# Tuning an antibody Fv against a DUF3024 protein

The starting design is an antibody Fv set against a DUF3024 domain-containing protein from Saccharospirillaceae, with both its heavy chain (HC) and light chain (LC) making contact.

Target sequence: MRNQISKPNSTVPTDFERRQIDRQVQNFLLNVVPVNYRGPGEVRFSAEQWTVELFEVQAHPVHRQRGVRLPLALLRSDGRGQPWQLFFRGEQGHWREYPVTDKQPFLRLEAALAEIESDKYRVFW

Starting Fv: VH: EVQLVESGAEVKKPGSSVKVSCMASGGTISFYTFSWVRQAPGQGLEWMGGIITYRGRLNYAQKFQGRVTITADASTSTVYMELSSLRSEDTAVYYCARGGSYDYDDDDPDDLDVWGQGTTVTVSS VL: QSALTQPASLSGSPGQSITISCSGSSSDIGLFDSVSWYQQHPGKAPKLIIYDVSKRPSGVSDRLSGSKSGTTASLTISGLQAEDEADYYCSSTGIGGIKVFGGGTKLTVL

Predicted starting complex, target first:
């Protein structure tokens, strides 16, 4: 019965779903990022609705007491139960959709995060 | 607005090394990508390698792996390319070129849109 | 041997359209939408005219257009003018940020 009810904000995660998303990404930051990230700053994330962005924080090249935010990955779903799209920030600075060669979308956030970890096309690290 | 100014022409003997500089005038090299591209007389463009300054990442074409070294000095806004064990086949014009930036809202082209004037390197006995 | 294959030369008359092909592997062209085109006049540095398959940098004429189908990218120049006589190079950025260039096409306007 609950799965049939649609609300005006049904595309918004519940508190449980938001915490689950946060937990999955925080586990990735704790266990995957230290092995893979080689830059001078650190990797952080922001999550809002069904969108997760991973980014680097580095010192500003002129005002070294300031941080700058550099995009790394974008993960986006159209809502509850929908697959996740994965985007990488190409070396030329625009979002590009991550190739899905086997025609299998990322059905779960963990699958998209695992693809970032493996980085088989060397586009993240 | 930004200009890439390369060092002057060089005449070298086989077996020696050459180091070409590329200074970004009117801008910084931080948070940009840079490539070195060469062109032998009457021949096509050949990508040698590149540097992603904000990730500390270097990529070299397989043909030049082991002979080419690309470095950057943010304090002088200068990128360098050193090619060792020179041969007569290394006679070419060497270009530096700047790629995309880290800016989320930057409409700059997503490839090599700013080029230096080229540095002629002649390898002869 | 170039990773991307272009015809060595092409010619056309003023006012005509011409298309330059650029063929490569799945990993060089098919996998990413990263094909660029460069125009080079004699004695000058290359100039970026198309990036991301079909986008034009500011100041590049809309007579120049790009497309891709499968593992073949194409540059089309309509309304040929004398100034279009130049060498044209395709490029792609593939796995690991590695760039490759085509062998180049000398375009003659007769």
């Amino acid at each position: 019965m609950r799965n049939q009810i649609s609300k005006p904000n049904s595309t918004v995660p519940t508190d449980f779903e938001r915490r689950q998303i946060d937990r999955q990404v925080q586990n990735f930051l704790l266990n995957v990022v230290p092995v893979n990230y080689r830059g001078p700053g650190e990797v952080r994330f922001s999550a809002e609705q069904w969108t997760v962005e991973l980014f680097e924080v580095q010192a500003h090249p002129v005002h070294r007491q300031r941080g700058v935010r550099l995009p790394l990955a974008l993960l986006r779903s159209d809502g509850r139960g929908q697959p996740w799209q994965l985007f990488f920030r190409g070396e030329q600075g625009h979002w590009r959709e991550y190739p899905v060669t086997d025609k299998q979308p990322f059905l779960r956030l963990e699958a998209a995060l695992a693809e970032i970890e493996s980085d088989k096309y060397r586009v993240f690290w | 607005e930004v200009q890439l100014v390369e060092s002057g022409a060089e005449v070298k003997k086989p077996g020696s090394s050459v180091k070409v500089s590329c200074m970004a005038s009117g801008g910084t090299i931080s948070f940009y990508t840079f490539s070195w591209v060469r062109q032998a007389p009457g021949q096509g463009l050949e990508w040698m390698g590149g540097i992603i300054t904000y990730r500390g990442r270097l990529n070299y074409a397989q043909k030049f792996q082991g002979r080419v070294t690309i470095t950057a000095d943010a304090s002088t806004s200068t990128v360098y390319m050193e090619l060792s064990s020179l041969r007569s086949e290394d006679t070419a014009v060497y270009y530096c070129a700047r790629g995309g930036s880290y800016d989320y809202d930057d409409d700059d082209p997503d490839d090599l849109d700013v080029w230096g004037q080229g540095t002629t390197v002649t390898v002869s006995s | 041997q170039s990773a991307l294959t272009q015809p060595a030369s092409l010619s056309g008359s003023p006012g005509q359209s011409i298309t330059i092909s650029c063929s490569g592997s799945s990993s060089d062209i098919g996998l990413f939408d990263s094909v660029s085109w460069y125009q080079q006049h004699p004695g000058k540095a290359p100039k970026l005219i198309i990036y991301d398959v079909s986008k034009r940098p500011s100041g590049v004429s809309d007579r120049l257009s790009g497309s891709k189908s499968g593992t073949t990218a194409s540059l089309t120049i309509s309304g040929l003018q004398a100034e279009d006589e130049a060498d044209y190079y395709c490029s792609s950025t593939g796995i690991g940020g590695i760039k490759v260039f085509g062998g180049g096409t000398k375009l003659t306007v007769l």

Numbering runs sequentially along each chain, not by an antibody scheme. HC CDR-H1 and CDR-H2 lie against target P61, V68 and L70, while the acidic CDR-H3 reaches target R69, R89 and R96. The LC covers target F88, P99, Y121 and V123. All structures and binding effects here are computed, and none has been checked at the bench.

## LC K55R

LC K55, in CDR-L2, has no consistent contact with the target. Provided K55R is present, the Fv's predicted grip stays about the same, so the incumbent remains. The arginine packs against target R2, but any benefit may be cancelled by bringing two positive charges together.

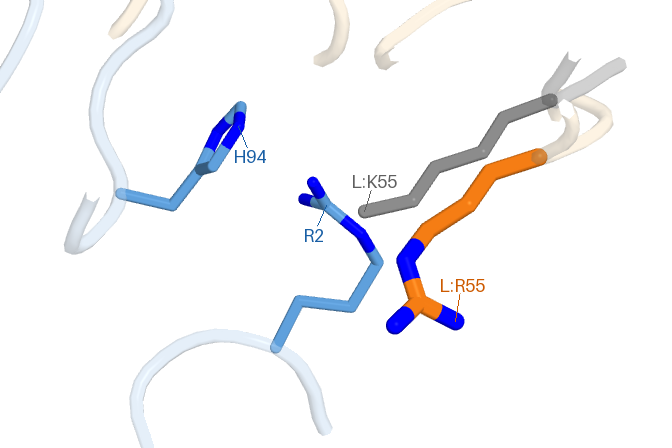
LC K55R near target R2 and H94, with the old side chain gray, the new one orange and target residues blue. Here and below, any dashes link polar atoms that lie close in one sampled model; the text follows the consensus of the predictions, so the two can differ.

## HC D103Y

HC D103, in CDR-H3, hydrogen-bonds through its backbone to target R89. The predicted binding verdict for D103Y: worsened. The mutant cannot be placed reliably, so its contacts are unknown. A bulky ring may disturb the loop, or the negative charge may be missed on this arginine-rich surface.

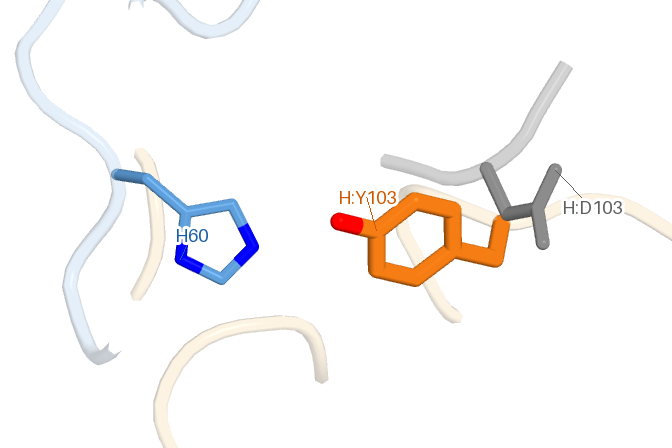
HC D103Y with target H60.

## LC D33Q

Here we examine D33Q in LC CDR-L1, where the aspartate's backbone bonds to target R96. Modelled binding is greatly diminished, and no dependable pose emerges. Glutamine is both neutral and longer, and either difference could matter beside an arginine.

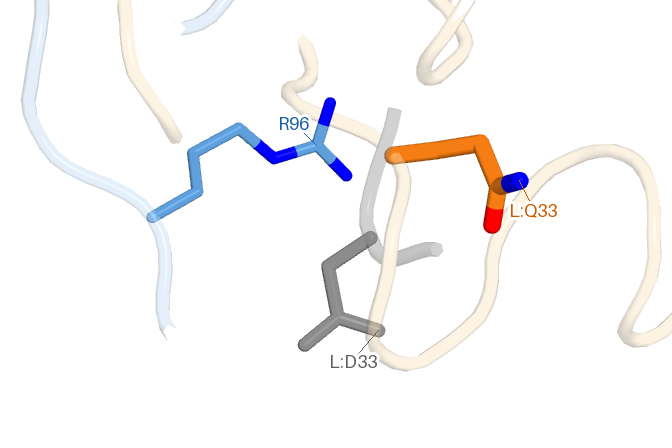
LC D33Q with target R96.

## HC D103W

This change puts tryptophan in place of HC D103, the backbone partner of target R89. Once it is adopted, the Fv is predicted to bind more loosely. The pose is again uncertain. Both aromatics fare worse than aspartate, though they cannot separate the cost of bulk from that of lost charge.

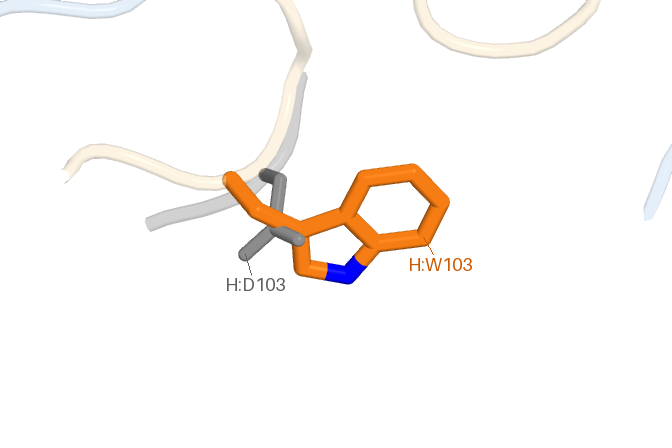
HC D103W, with no target residue near enough to draw.

## HC N59Y

HC N59, in CDR-H2, only grazes target E91 and R122. N59Y is expected to weaken binding and is dropped. With no trustworthy pose, crowding by the larger ring is only a guess.

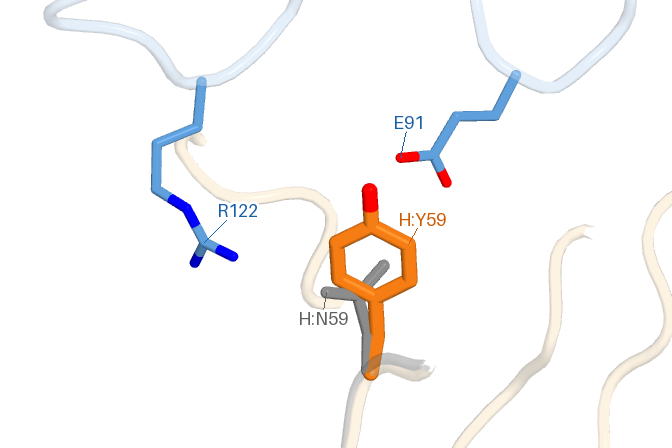
HC N59Y laid onto the incumbent's pose, with target E91 and R122.

## LC D33N

Asparagine keeps the shape of LC D33, whose backbone bonds to target R96, but removes its charge. Set against the incumbent, this mutant shows inferior predicted binding. The backbone bond survives, which points to the negative charge as useful in itself. Glutamine's larger penalty suggests that length matters too.

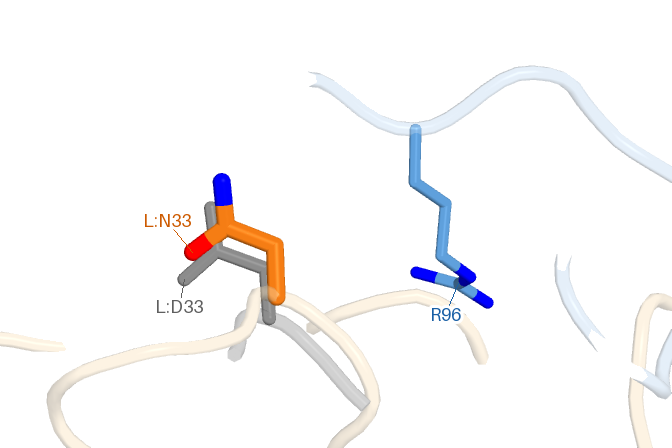
LC D33N with target R96.

## LC G96I

LC G96, in CDR-L3, makes a backbone-to-backbone hydrogen bond with target Y121. With G96I present, the Fv's hold is predicted to loosen sharply. The mutant has no reliable pose. Glycine permits close approach and unusual backbone angles, and a branched isoleucine probably interferes with one or both.

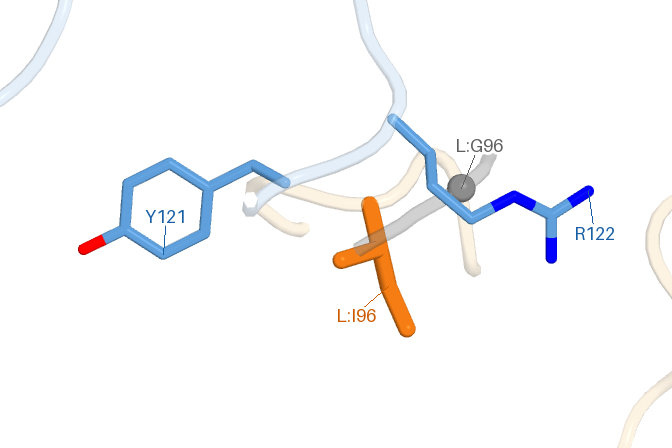
LC G96I with target Y121 and R122.

## HC Y54V

HC Y54, in CDR-H2, packs against target L70 and bonds through its backbone to target Q58. The computed binding verdict for Y54V: improved, and this mutant becomes the incumbent.

Valine gives up the Q58 bond but touches both target P61 and L70. Elsewhere, HC N59 gains a hydrogen bond to target E91, and LC T93 meets target Q92. A wholly nonpolar side chain may suit this hydrophobic patch, although those other contacts could also contribute.

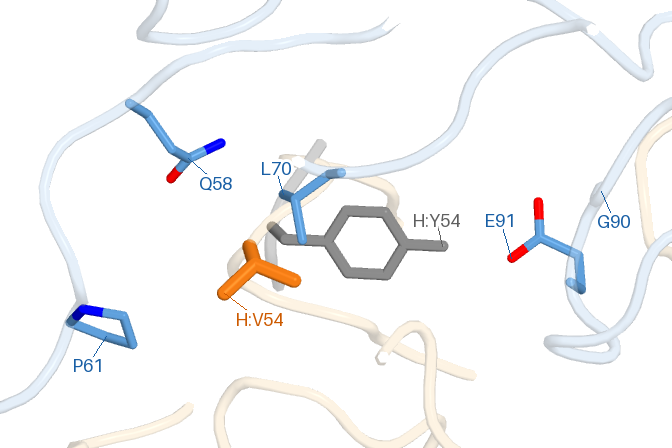
HC Y54V with target Q58, P61, L70, G90 and E91.

## HC Y102D

The subject here is Y102D in HC CDR-H3. The tyrosine lies along target R89, G90 and G93 and hydrogen-bonds to the G90 backbone. Predicted binding is diminished by the change.

Aspartate merely brushes target L70. HC R57 also loses a bond to the target W125 backbone, and LC T93 leaves target Q92. Glycines leave their backbone exposed for a flat ring to cover, something a short carboxylate probably cannot do.

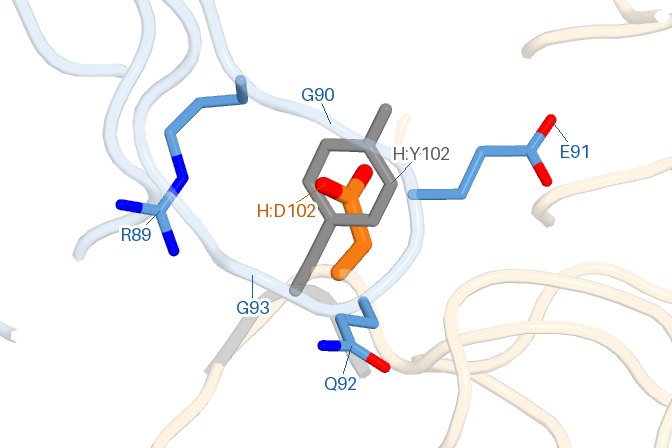
HC Y102D with target R89, G90, E91, Q92 and G93.

## HC F31D

HC F31, in CDR-H1, rests on target P61, V68 and L70. Once F31D is adopted, the Fv is expected to bind far more loosely. Aspartate makes only glancing contact with target H60 and R66, and HC D110 loses its hydrogen bond to target H94. The likely cause is trading a well-buried hydrophobic ring for a charge that prefers water.

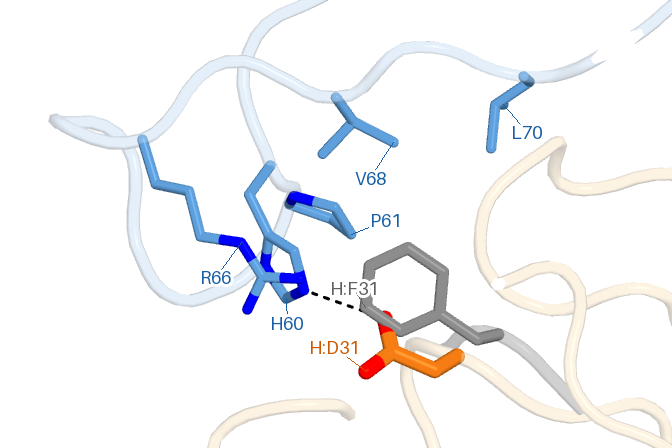
HC F31D with target H60, P61, R66, V68 and L70.

## HC L112V

HC L112, late in CDR-H3, makes no lasting target contact. L112V is expected to improve binding, so it joins Y54V in the incumbent.

Valine packs against target Q92 and bonds to it through its own backbone, and the pose shifts. HC G100 gains a backbone-to-backbone bond with target E91, while HC D103 and Y104 pick up target V68 and N3, respectively. In exchange, target E91 loses its salt bridge with HC R57 and its bond with HC N59, and HC Y102 leaves target G93. The shorter, beta-branched residue may reseat the loop, so the gain need not come from valine's own contacts.

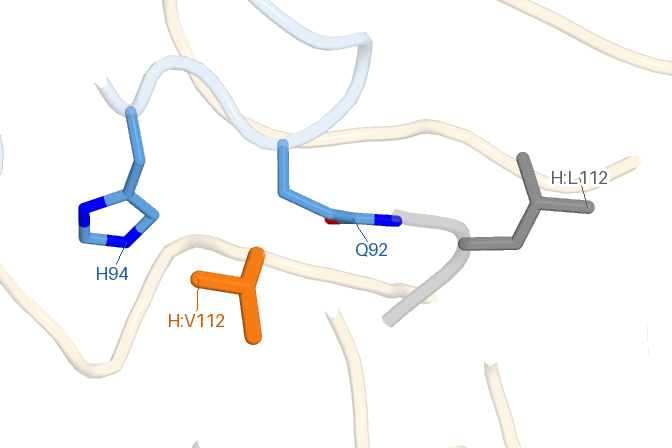
HC L112V with target Q92 and H94, the old binder laid onto the new pose.

## HC V54F

In the incumbent's current pose, HC V54 touches only target L70. The V54F mutant is compared with it, and its modelled binding proves superior, making it the new incumbent.

Phenylalanine keeps the L70 contact and restores the backbone bond to target Q58, while HC Y102 now packs on target E91. The ring may fill the site better than valine while remaining nonpolar. Tyrosine was present only before L112V, so we cannot isolate the effect of its hydroxyl.

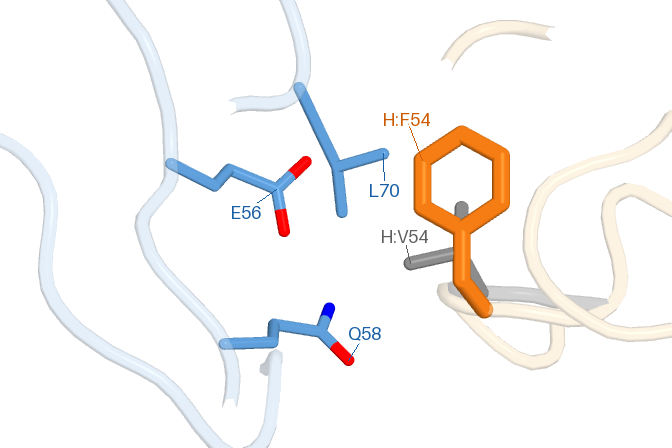
HC V54F with target E56, Q58 and L70.

## HC F31W

HC F31 now contacts target Q58, P61, V68 and L70. Provided F31W is present, predicted binding roughly holds, and the incumbent keeps phenylalanine. Tryptophan touches the same residues, suggesting that the patch accepts a larger aromatic without rewarding it.

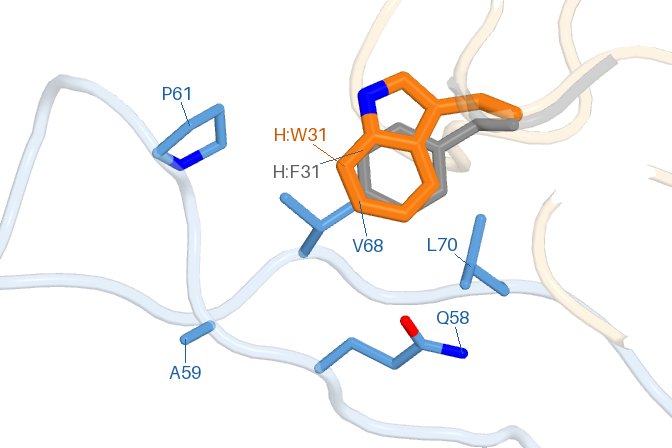
HC F31W with target Q58, A59, P61, V68 and L70.

## LC K55A

LC K55 now just skims target H94 and W95. The predicted binding verdict for K55A: steady, so lysine stays. Alanine makes no persistent contact. Since arginine also made little difference, this position appears peripheral.

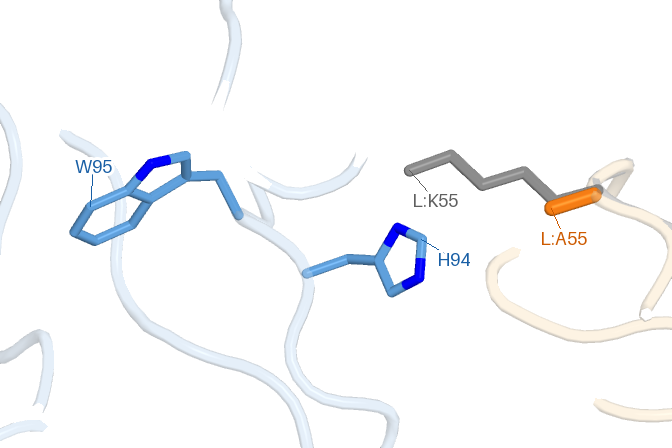
LC K55A with target H94 and W95.

## The resulting design

The best design overall is the V54F mutant, which differs from the start by HC Y54F and HC L112V. Its predicted binding is far better than the starting design's, and its interface is modelled with confidence.

Final Fv: VH: EVQLVESGAEVKKPGSSVKVSCMASGGTISFYTFSWVRQAPGQGLEWMGGIITFRGRLNYAQKFQGRVTITADASTSTVYMELSSLRSEDTAVYYCARGGSYDYDDDDPDDVDVWGQGTTVTVSS VL: QSALTQPASLSGSPGQSITISCSGSSSDIGLFDSVSWYQQHPGKAPKLIIYDVSKRPSGVSDRLSGSKSGTTASLTISGLQAEDEADYYCSSTGIGGIKVFGGGTKLTVL

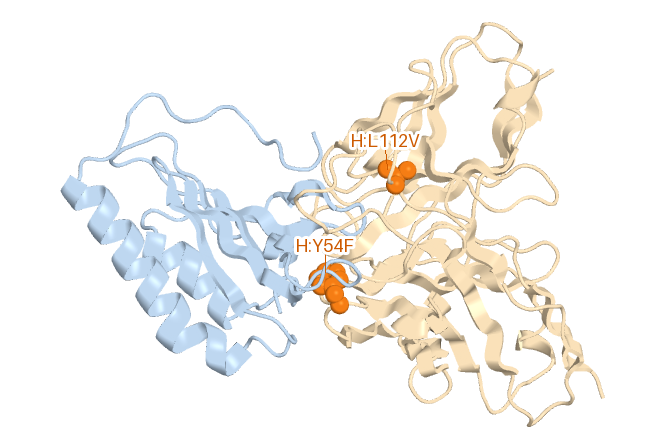
The whole final complex, with the target pale blue, the binder pale orange and side chains that differ from the start as orange spheres.

## What this target wants

The predictions favor hydrophobic cover on the target patch around P61, V68 and L70: phenylalanine or tryptophan at HC 31, and phenylalanine at HC 54. They favor tyrosine at HC 102 along target R89 to E91, and valine at HC 112, which seems to help seat CDR-H3 against target E91 and Q92. They also prefer aspartate at LC 33 and HC 103, and glycine at LC 96 beside target Y121.

The final model also packs LC L31 and F32 around target P99 and Y121, and forms salt bridges from HC R55, HC D105 and LC D52 to target E56, R69 and R96, respectively. None of these binder positions was varied.

The changes to avoid, on these predictions, are aspartate at HC 31 or 102, neutral amides at LC 33, large aromatics at HC 103, tyrosine at HC 59 and isoleucine at LC 96. LC 55 looks tolerant but offers no evident gain.